User: My target is the YopX protein from Gammaproteobacteria, and my binder is a 93-residue minibinder.

Target sequence: MKLSIRFVKAHGVLKDERIVLKVLEDVDVGDYMLADTTYIAEGEISNELRHTFWIPNKEVEKDDLVVIYTKSGNDSTKLNKSGTKTHFFYWGLGRTIWNQDEDSAALFLIGNWSSKKV

Starting binder: MSEPVKKIKEILRKYFPGSKEAKEMEKKLDELEKIMAKAGGDFDELQIEVVFEESLEAVFKKSGMKSSKKKRKIRDKAHKDLDKLFEEYKKRQ

Co-folded model of the target and the binder:
Amino acid sequence: MKLSIRFVKAHGVLKDERIVLKVLEDVDVGDYMLADTTYIAEGEISNELRHTFWIPNKEVEKDDLVVIYTKSGNDSTKLNKSGTKTHFFYWGLGRTIWNQDEDSAALFLIGNWSSKKV
Amino acid sequence: MSEPVKKIKEILRKYFPGSKEAKEMEKKLDELEKIMAKAGGDFDELQIEVVFEESLEAVFKKSGMKSSKKKRKIRDKAHKDLDKLFEEYKKRQ
Repeated sequence: MKLSIRFVKAHGVLKDERIVLKVLEDVDVGDYMLADTTYIAEGEISNELRHTFWIPNKEVEKDDLVVIYTKSGNDSTKLNKSGTKTHFFYWGLGRTIWNQDEDSAALFLIGNWSSKKV
Repeated sequence: MSEPVKKIKEILRKYFPGSKEAKEMEKKLDELEKIMAKAGGDFDELQIEVVFEESLEAVFKKSGMKSSKKKRKIRDKAHKDLDKLFEEYKKRQ
């Protein structure tokens, strides 16, 4: 994993609720999908993914931060004082998702994908 | 030492007595406070929050604490005091 979940800020306040990820090595964040699910036990989460967010393709560098707001908004980049960057993304949901004690964030590395128009 | 730093240290000592990682986190807190003091309130809160969270996760991992509810309670208390620390240094600007 080249992207790591760090913490959630402003649980349950839609305007401010966001999850923070750290970039461990240079990567395209579009290789990852974020989901909210349920904590079951240590090392175990529910396979019922309630909401999913496939992060838009963007090249990011080691030590950068990735912030994903629950709300709608426009993607942007901020230059940090350290010279690293913070990359902002927006899930576009109308309700908060990180507000129950058993809520868990899961991060999936997409190895491959396919589609079919149905 | 500011009151928020004292409170965070009290949390660490209450829940992780004798922990080497907790002592290292206390030292990191002192370093972070020096950074904020040197910056005169002009610092990046998110960058500091990430370092703080990394230190706290190291403490949880070494302690073997498995309860997500207990970890969240401790994390929320510690982050509340960290937010107060940010406000103290921002008021100096």

Where does the binder sit?

Reply: Against a set of target strands, where hydrophobic Phe7, Val20 and Leu65 lie among basic residues such as Lys9, Lys22 and Lys78, near a loop carrying Lys81. The structures are computed, and every binding outcome is judged from them rather than measured.

User: Should I prioritize D44Y/V50I/E54W when choosing which binders to make?

Reply: No, predicted binding falls sharply. Binder Asp44 and Glu54 originally form salt bridges with target Lys78 and Lys22, while Val50 rests against target Phe7 and Leu65. The mutant cannot be placed reliably, perhaps because of lost charge pairing or added bulk.

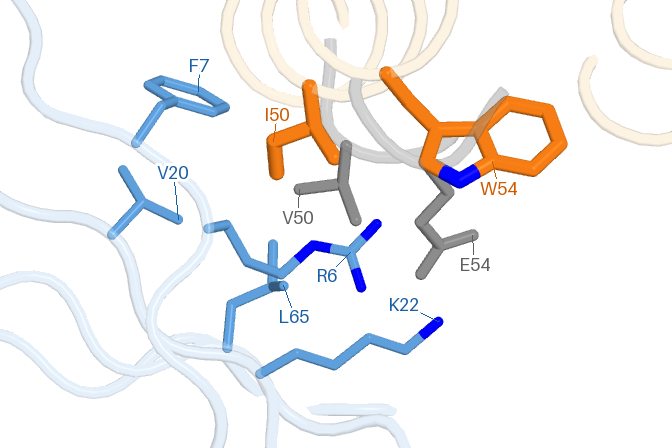
V50I and E54W near target Phe7, Lys22 and Leu65, with old side chains gray, new ones orange and target residues blue. These views use one predicted model apiece and draw its polar contacts as dashes; a bond that most other predictions lack is treated as absent in the text.

User: Does E53R/D83N strengthen or weaken the complex?

Reply: It greatly weakens the modelled complex. In the starting binder, Glu53 touches target Phe7 and Asp83 pairs with target Lys9. No dependable arrangement emerges afterward; removing two acids and adding an arginine probably suits this basic surface poorly.

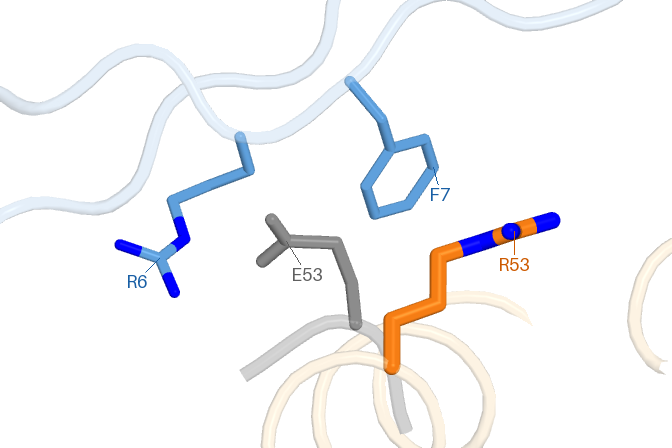
E53R beside target Arg6 and Phe7.

User: Any binding benefit from D42Q/L46Q/S68V?

Reply: No predicted benefit, no harm. Binder Gln42 hydrogen-bonds to target Lys81 in place of a salt bridge. Gln46 leaves the hydrophobic patch for target Lys78 and Thr86, and Val68 gives up target Tyr39, only grazing Asp101. New contacts with target Asn80 and Lys81 may offset these losses and that of the Lys22 salt bridge.

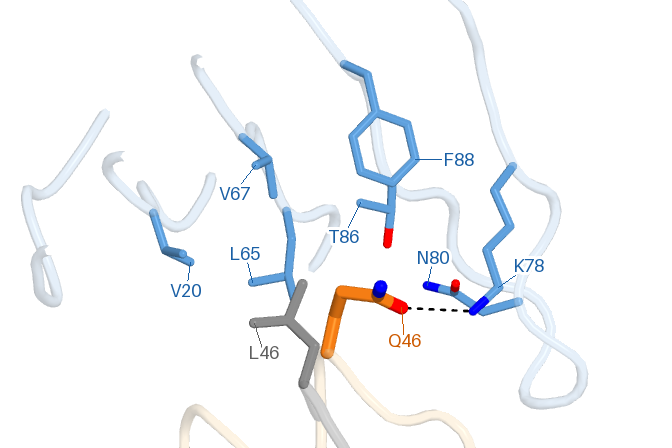
L46Q among target Val20, Leu65, Lys78 and Thr86.

User: Would D42P/E45L tighten or loosen the grip on the target?

Reply: Tighten it considerably, by prediction, so this mutant replaces the start as the working design. In the binder's loop, Pro42 trades a salt bridge with target Lys81 for a backbone hydrogen bond. On helix 2, Met36 and Ala39 now meet that lysine, and Ile35 meets target Ser82. Proline may stiffen the loop favorably, but Leu45 could contribute too, although position 45 has no lasting contact before or after.

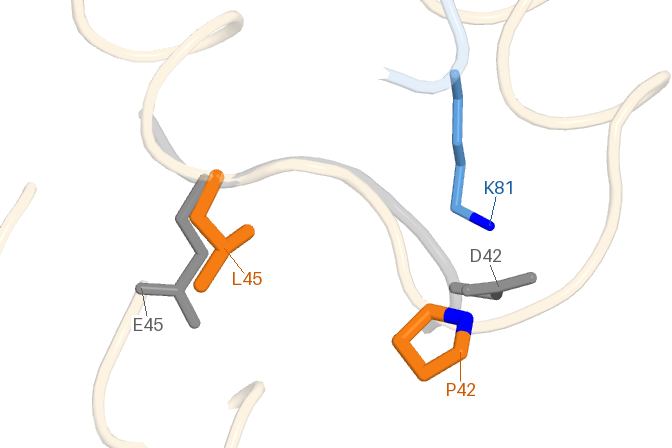
D42P and E45L with target Lys81.

User: Explain how F43Y/E53M changes binding.

Reply: It severely erodes predicted binding. In the working design, Phe43 just brushes target Lys81, while Glu53 lies against target Phe7 and forms a salt bridge with Arg6. Methionine cannot supply that charge, which may be why the mutant finds no convincing placement.

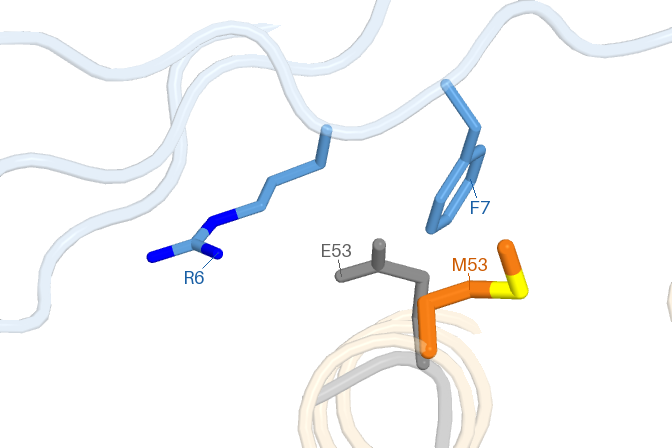
E53M beside target Arg6 and Phe7.

User: Tell me whether the V5M/D81E mutant gains or loses affinity.

Reply: Neither; predicted affinity is about the same. These positions, on binder helices 1 and 4, hold no persistent target contact in either form. Binder Gly41 gains a backbone hydrogen bond to target Lys81, but the working design stays.

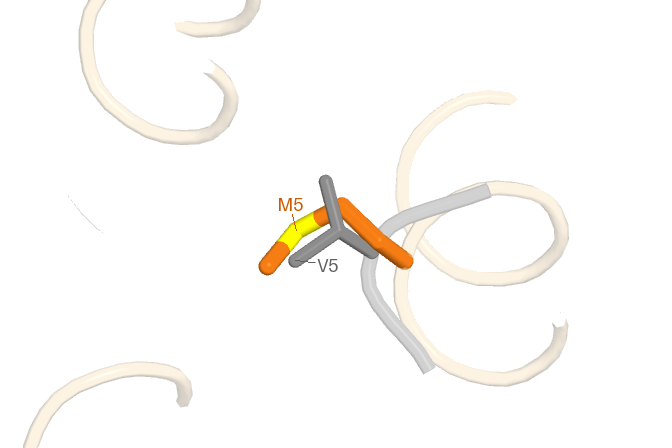
V5M, with no target residue close enough to draw.

User: Is I35M/M36V/V50Y one to prioritize?

Reply: No, expected binding drops steeply. Binder Ile35 and Met36 normally lean on target Ser82 and Lys81, and Val50 on target Phe7 and Leu65. Tyrosine may be too large for valine's place, but the mutant's position is uncertain and any of the mutations could be responsible.

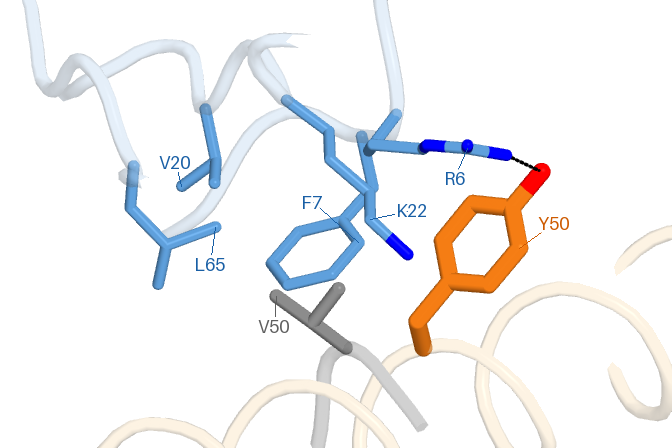
V50Y near target Phe7, Val20 and Leu65.

User: Does P4L/E31K/H79F make the complex stronger or weaker?

Reply: Neither, in the prediction. Binder positions 4 and 31 stay off the target, and position 79 loses its contact with target Phe7. Helix 2 lets go of target Lys81 and Ser82, while binder Phe43, Asp44 and Arg72 pick up target Ser82, Asn80 and Tyr39, possibly compensating.

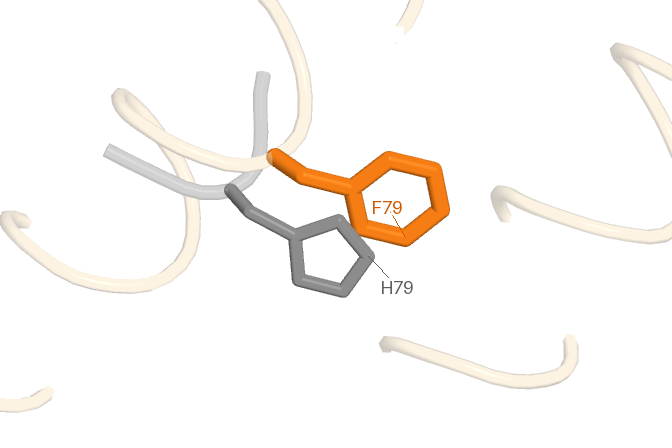
H79F, with the old binder laid onto the new pose and no target residue close enough to draw.

User: Does E49Q/E54K/R72Q offer any binding benefit?

Reply: None. It's a large predicted liability, leaving no trustworthy pose. Binder Glu49 and Glu54 ordinarily pair with target Lys9 and Lys22, whereas Arg72 only skims target Gln100 and Asp101. Neutralizing one acid and reversing the other's charge plausibly replaces attraction with repulsion.

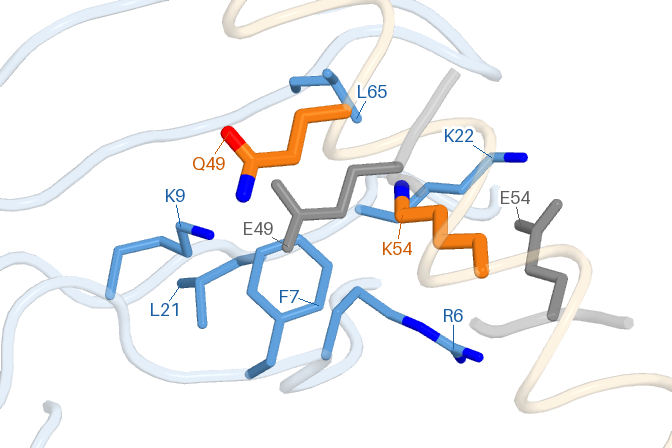
E49Q and E54K near target Lys9 and Lys22, with the mutant laid onto the earlier design's pose.

User: Would Q47E/S68E/H79F tighten or loosen the grip?

Reply: Tighten it, as modelled, and all three mutations join the working design. Binder Gln47 hydrogen-bonds to target Ser82 and Thr84; Glu47 keeps Ser82 and exchanges Thr84 for the backbone of Lys81 and Ser82. A carboxylate suits backbone NH groups, which may explain the gain. Binder Glu68 touches target Tyr39, but its charge now sits near target Glu42, the serine's former hydrogen-bond partner. Phe79 contacts target Phe7, as the histidine does.

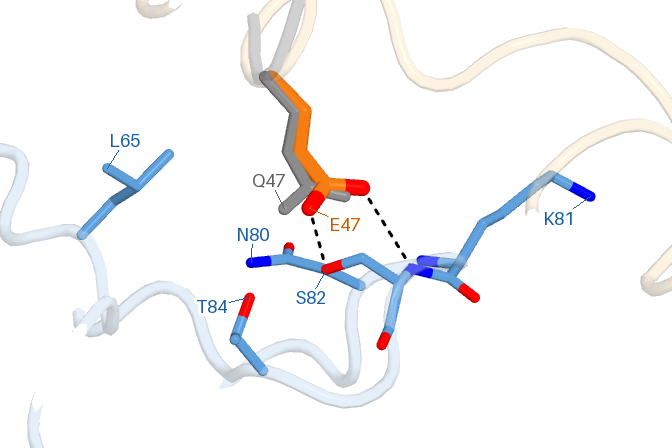
Q47E with target Asn80, Lys81, Ser82 and Thr84.

User: Briefly, how does E47Q/E49M change binding?

Reply: It erodes predicted binding. Binder Gln47 regains target Thr84 but surrenders the bonds to the target's backbone. Met49 lies against target Phe7 and Lys9 without glutamate's salt bridge, and binder Met36, Ala39 and Gly40 release target Lys81. Added packing apparently cannot cover these losses.

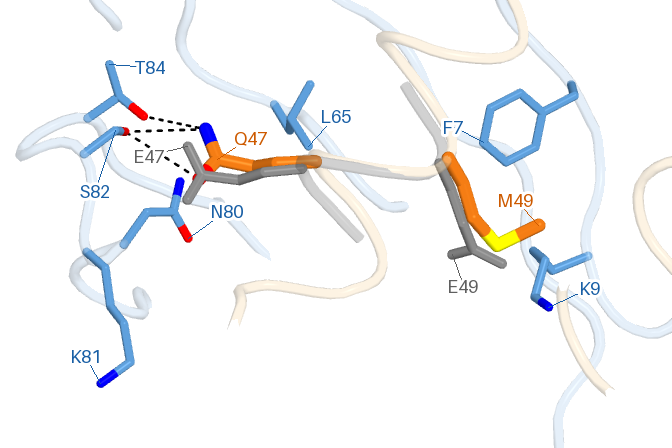
E47Q and E49M with target Phe7, Lys9, Lys81 and Ser82.

User: Tell me whether I35Y gains or loses affinity.

Reply: It loses predicted affinity. Binder Ile35 nestles against target Ser82, whereas tyrosine hardly reaches that residue or Lys81. The larger ring seems to fit this loop less well, even though binder Glu47 adds a hydrogen bond to target Thr84.

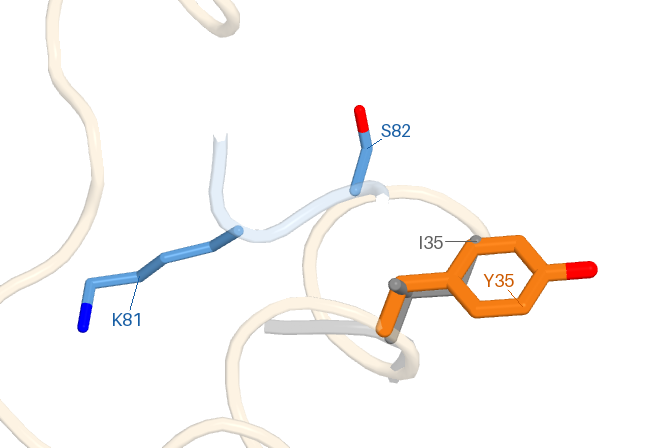
I35Y beside target Lys81 and Ser82.

User: Should I prioritize G40Y/E47T?

Reply: No, computed binding falls a long way. Binder Tyr40 loses glycine's backbone hydrogen bond to target Lys81. Thr47 only grazes target Leu65 and Asn80, and is probably too short to reproduce glutamate's bonds to the loop. Binder Met36 and Ala39 also come away from target Lys81.

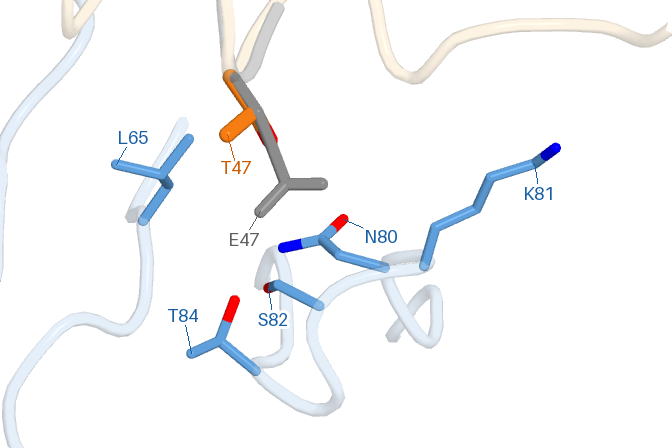
E47T near target Leu65, Asn80, Lys81 and Ser82.

User: Does P4L alone strengthen or weaken the complex?

Reply: It strengthens the predicted complex and enters the working design. Neither proline nor leucine at this helix 1 position steadily touches the target. Binder Glu49 gains packing against target Lys9 and Glu68 loses target Tyr39, but the contacts don't clearly explain the improvement.

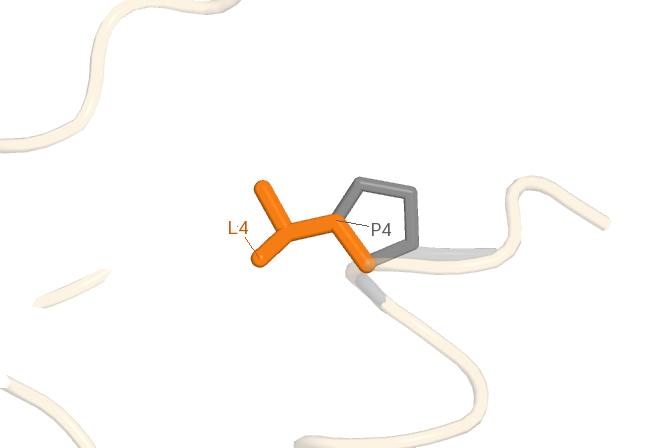
P4L, with no target residue near enough to show.

User: Any binding benefit from G40Q/L46S?

Reply: None; the prediction is far poorer, with no reliable docking. Binder Gly40 normally bonds through its backbone to target Lys81, and Leu46 covers target Phe7, Val20 and Leu65. Small, polar serine may leave that patch bare, or the binder's loop may need glycine's flexibility.

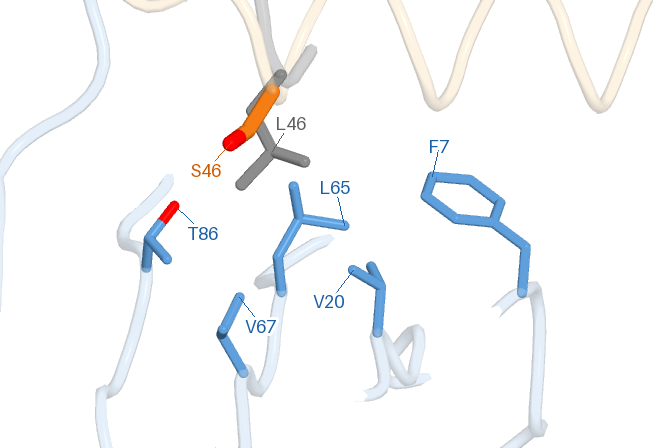
L46S facing target Phe7, Val20 and Leu65.

User: Would I8V/E47Q/E53N tighten or loosen the hold?

Reply: Loosen it, by prediction. Binder Gln47 again drops the bonds to the target loop's backbone. Asn53 keeps target Phe7 but swaps the Arg6 salt bridge for a hydrogen bond to that residue's backbone, which binder Arg75 releases. Binder position 8 stays out of contact, so the two lost acids are the likelier cause.

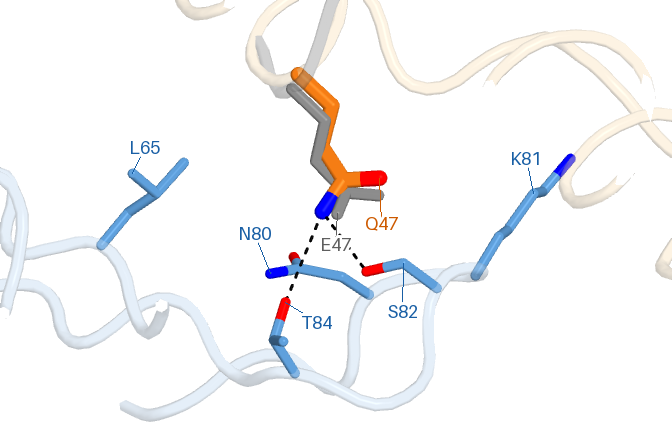
E47Q with target Asn80, Lys81, Ser82 and Thr84.

User: Explain briefly how D81E alone changes binding.

Reply: It leaves predicted binding about as is. The mutation lengthens an acid on binder helix 4, and neither version engages the target consistently.

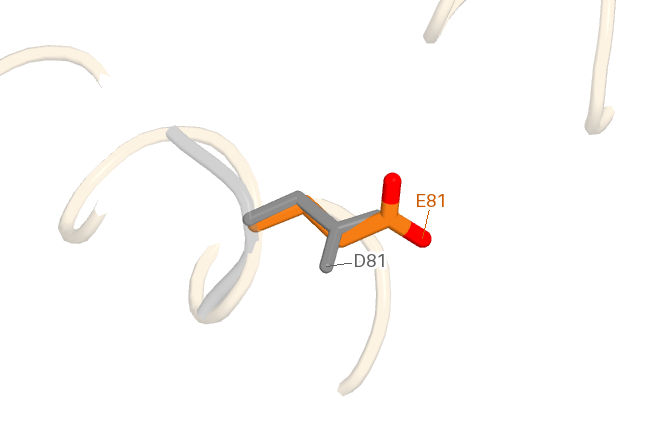
D81E, with no target residue within drawing range.

User: Does the K6R/L46I/L85V mutant gain or lose affinity?

Reply: Neither; expected affinity is essentially unchanged. Binder Ile46 keeps leucine's contacts with target Val20 and Leu65 but loses Phe7, suggesting some tolerance of shape here. Binder positions 6 and 85 remain without stable contacts.

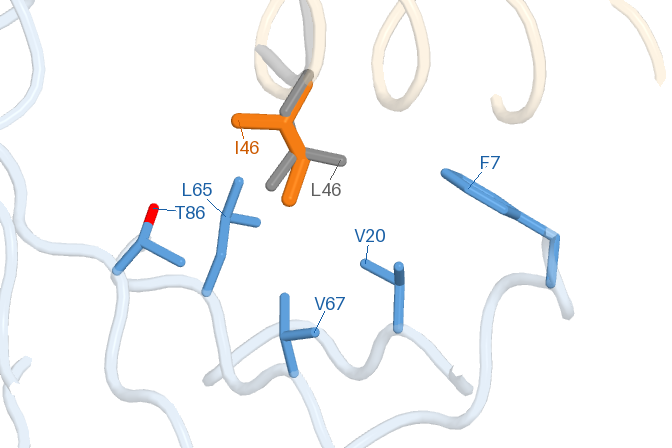
L46I near target Phe7, Val20 and Leu65.

User: Which design is best overall?

Reply: The working design carrying P4L/D42P/E45L/Q47E/S68E/H79F. It is predicted to bind far better than the start, with a confidently modelled interface.

Final sequence: MSELVKKIKEILRKYFPGSKEAKEMEKKLDELEKIMAKAGGPFDLLEIEVVFEESLEAVFKKSGMKSEKKKRKIRDKAFKDLDKLFEEYKKRQ

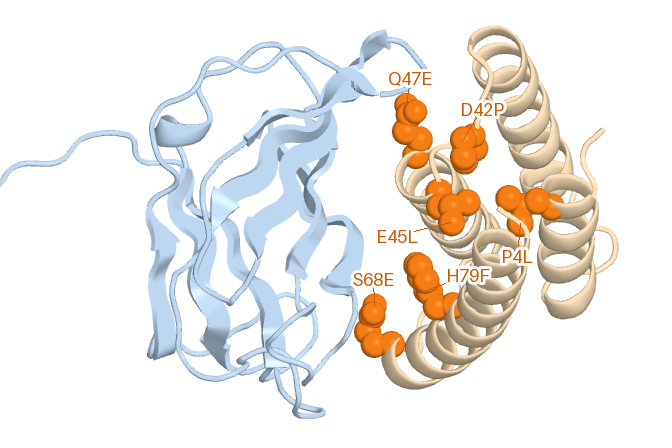
The whole final complex, with the target pale blue, the binder pale orange and side chains that differ from the start as orange spheres.

User: What does this target want from a binder?

Reply: The predictions favor a compact hydrophobic center surrounded by acids. Binder Leu46 and Val50 cover the patch formed by target Phe7, Val20 and Leu65, with binder Phe79 alongside. Position 46 has some latitude, since mutants carrying isoleucine or glutamine there come out level. Around this center, binder Asp44 pairs with target Lys78, Glu49 and Asp83 with target Lys9, Glu53 with target Arg6, and Glu54 with target Lys22.

At the target's Lys81 and Ser82 loop, they favor binder Glu47 for hydrogen bonds to the backbone, a Gly40, Gly41 and Pro42 turn offering its own backbone, and nonaromatic packing from Ile35, Met36 and Ala39. Binder Leu4 is also favored, without direct contact.

They disfavor tyrosine at binder position 35. They also argue against neutralizing or reversing the acids of this final interface, enlarging Val50, replacing Gly40 or shrinking Leu46 to serine, though those warnings come from mutants with several changes at once.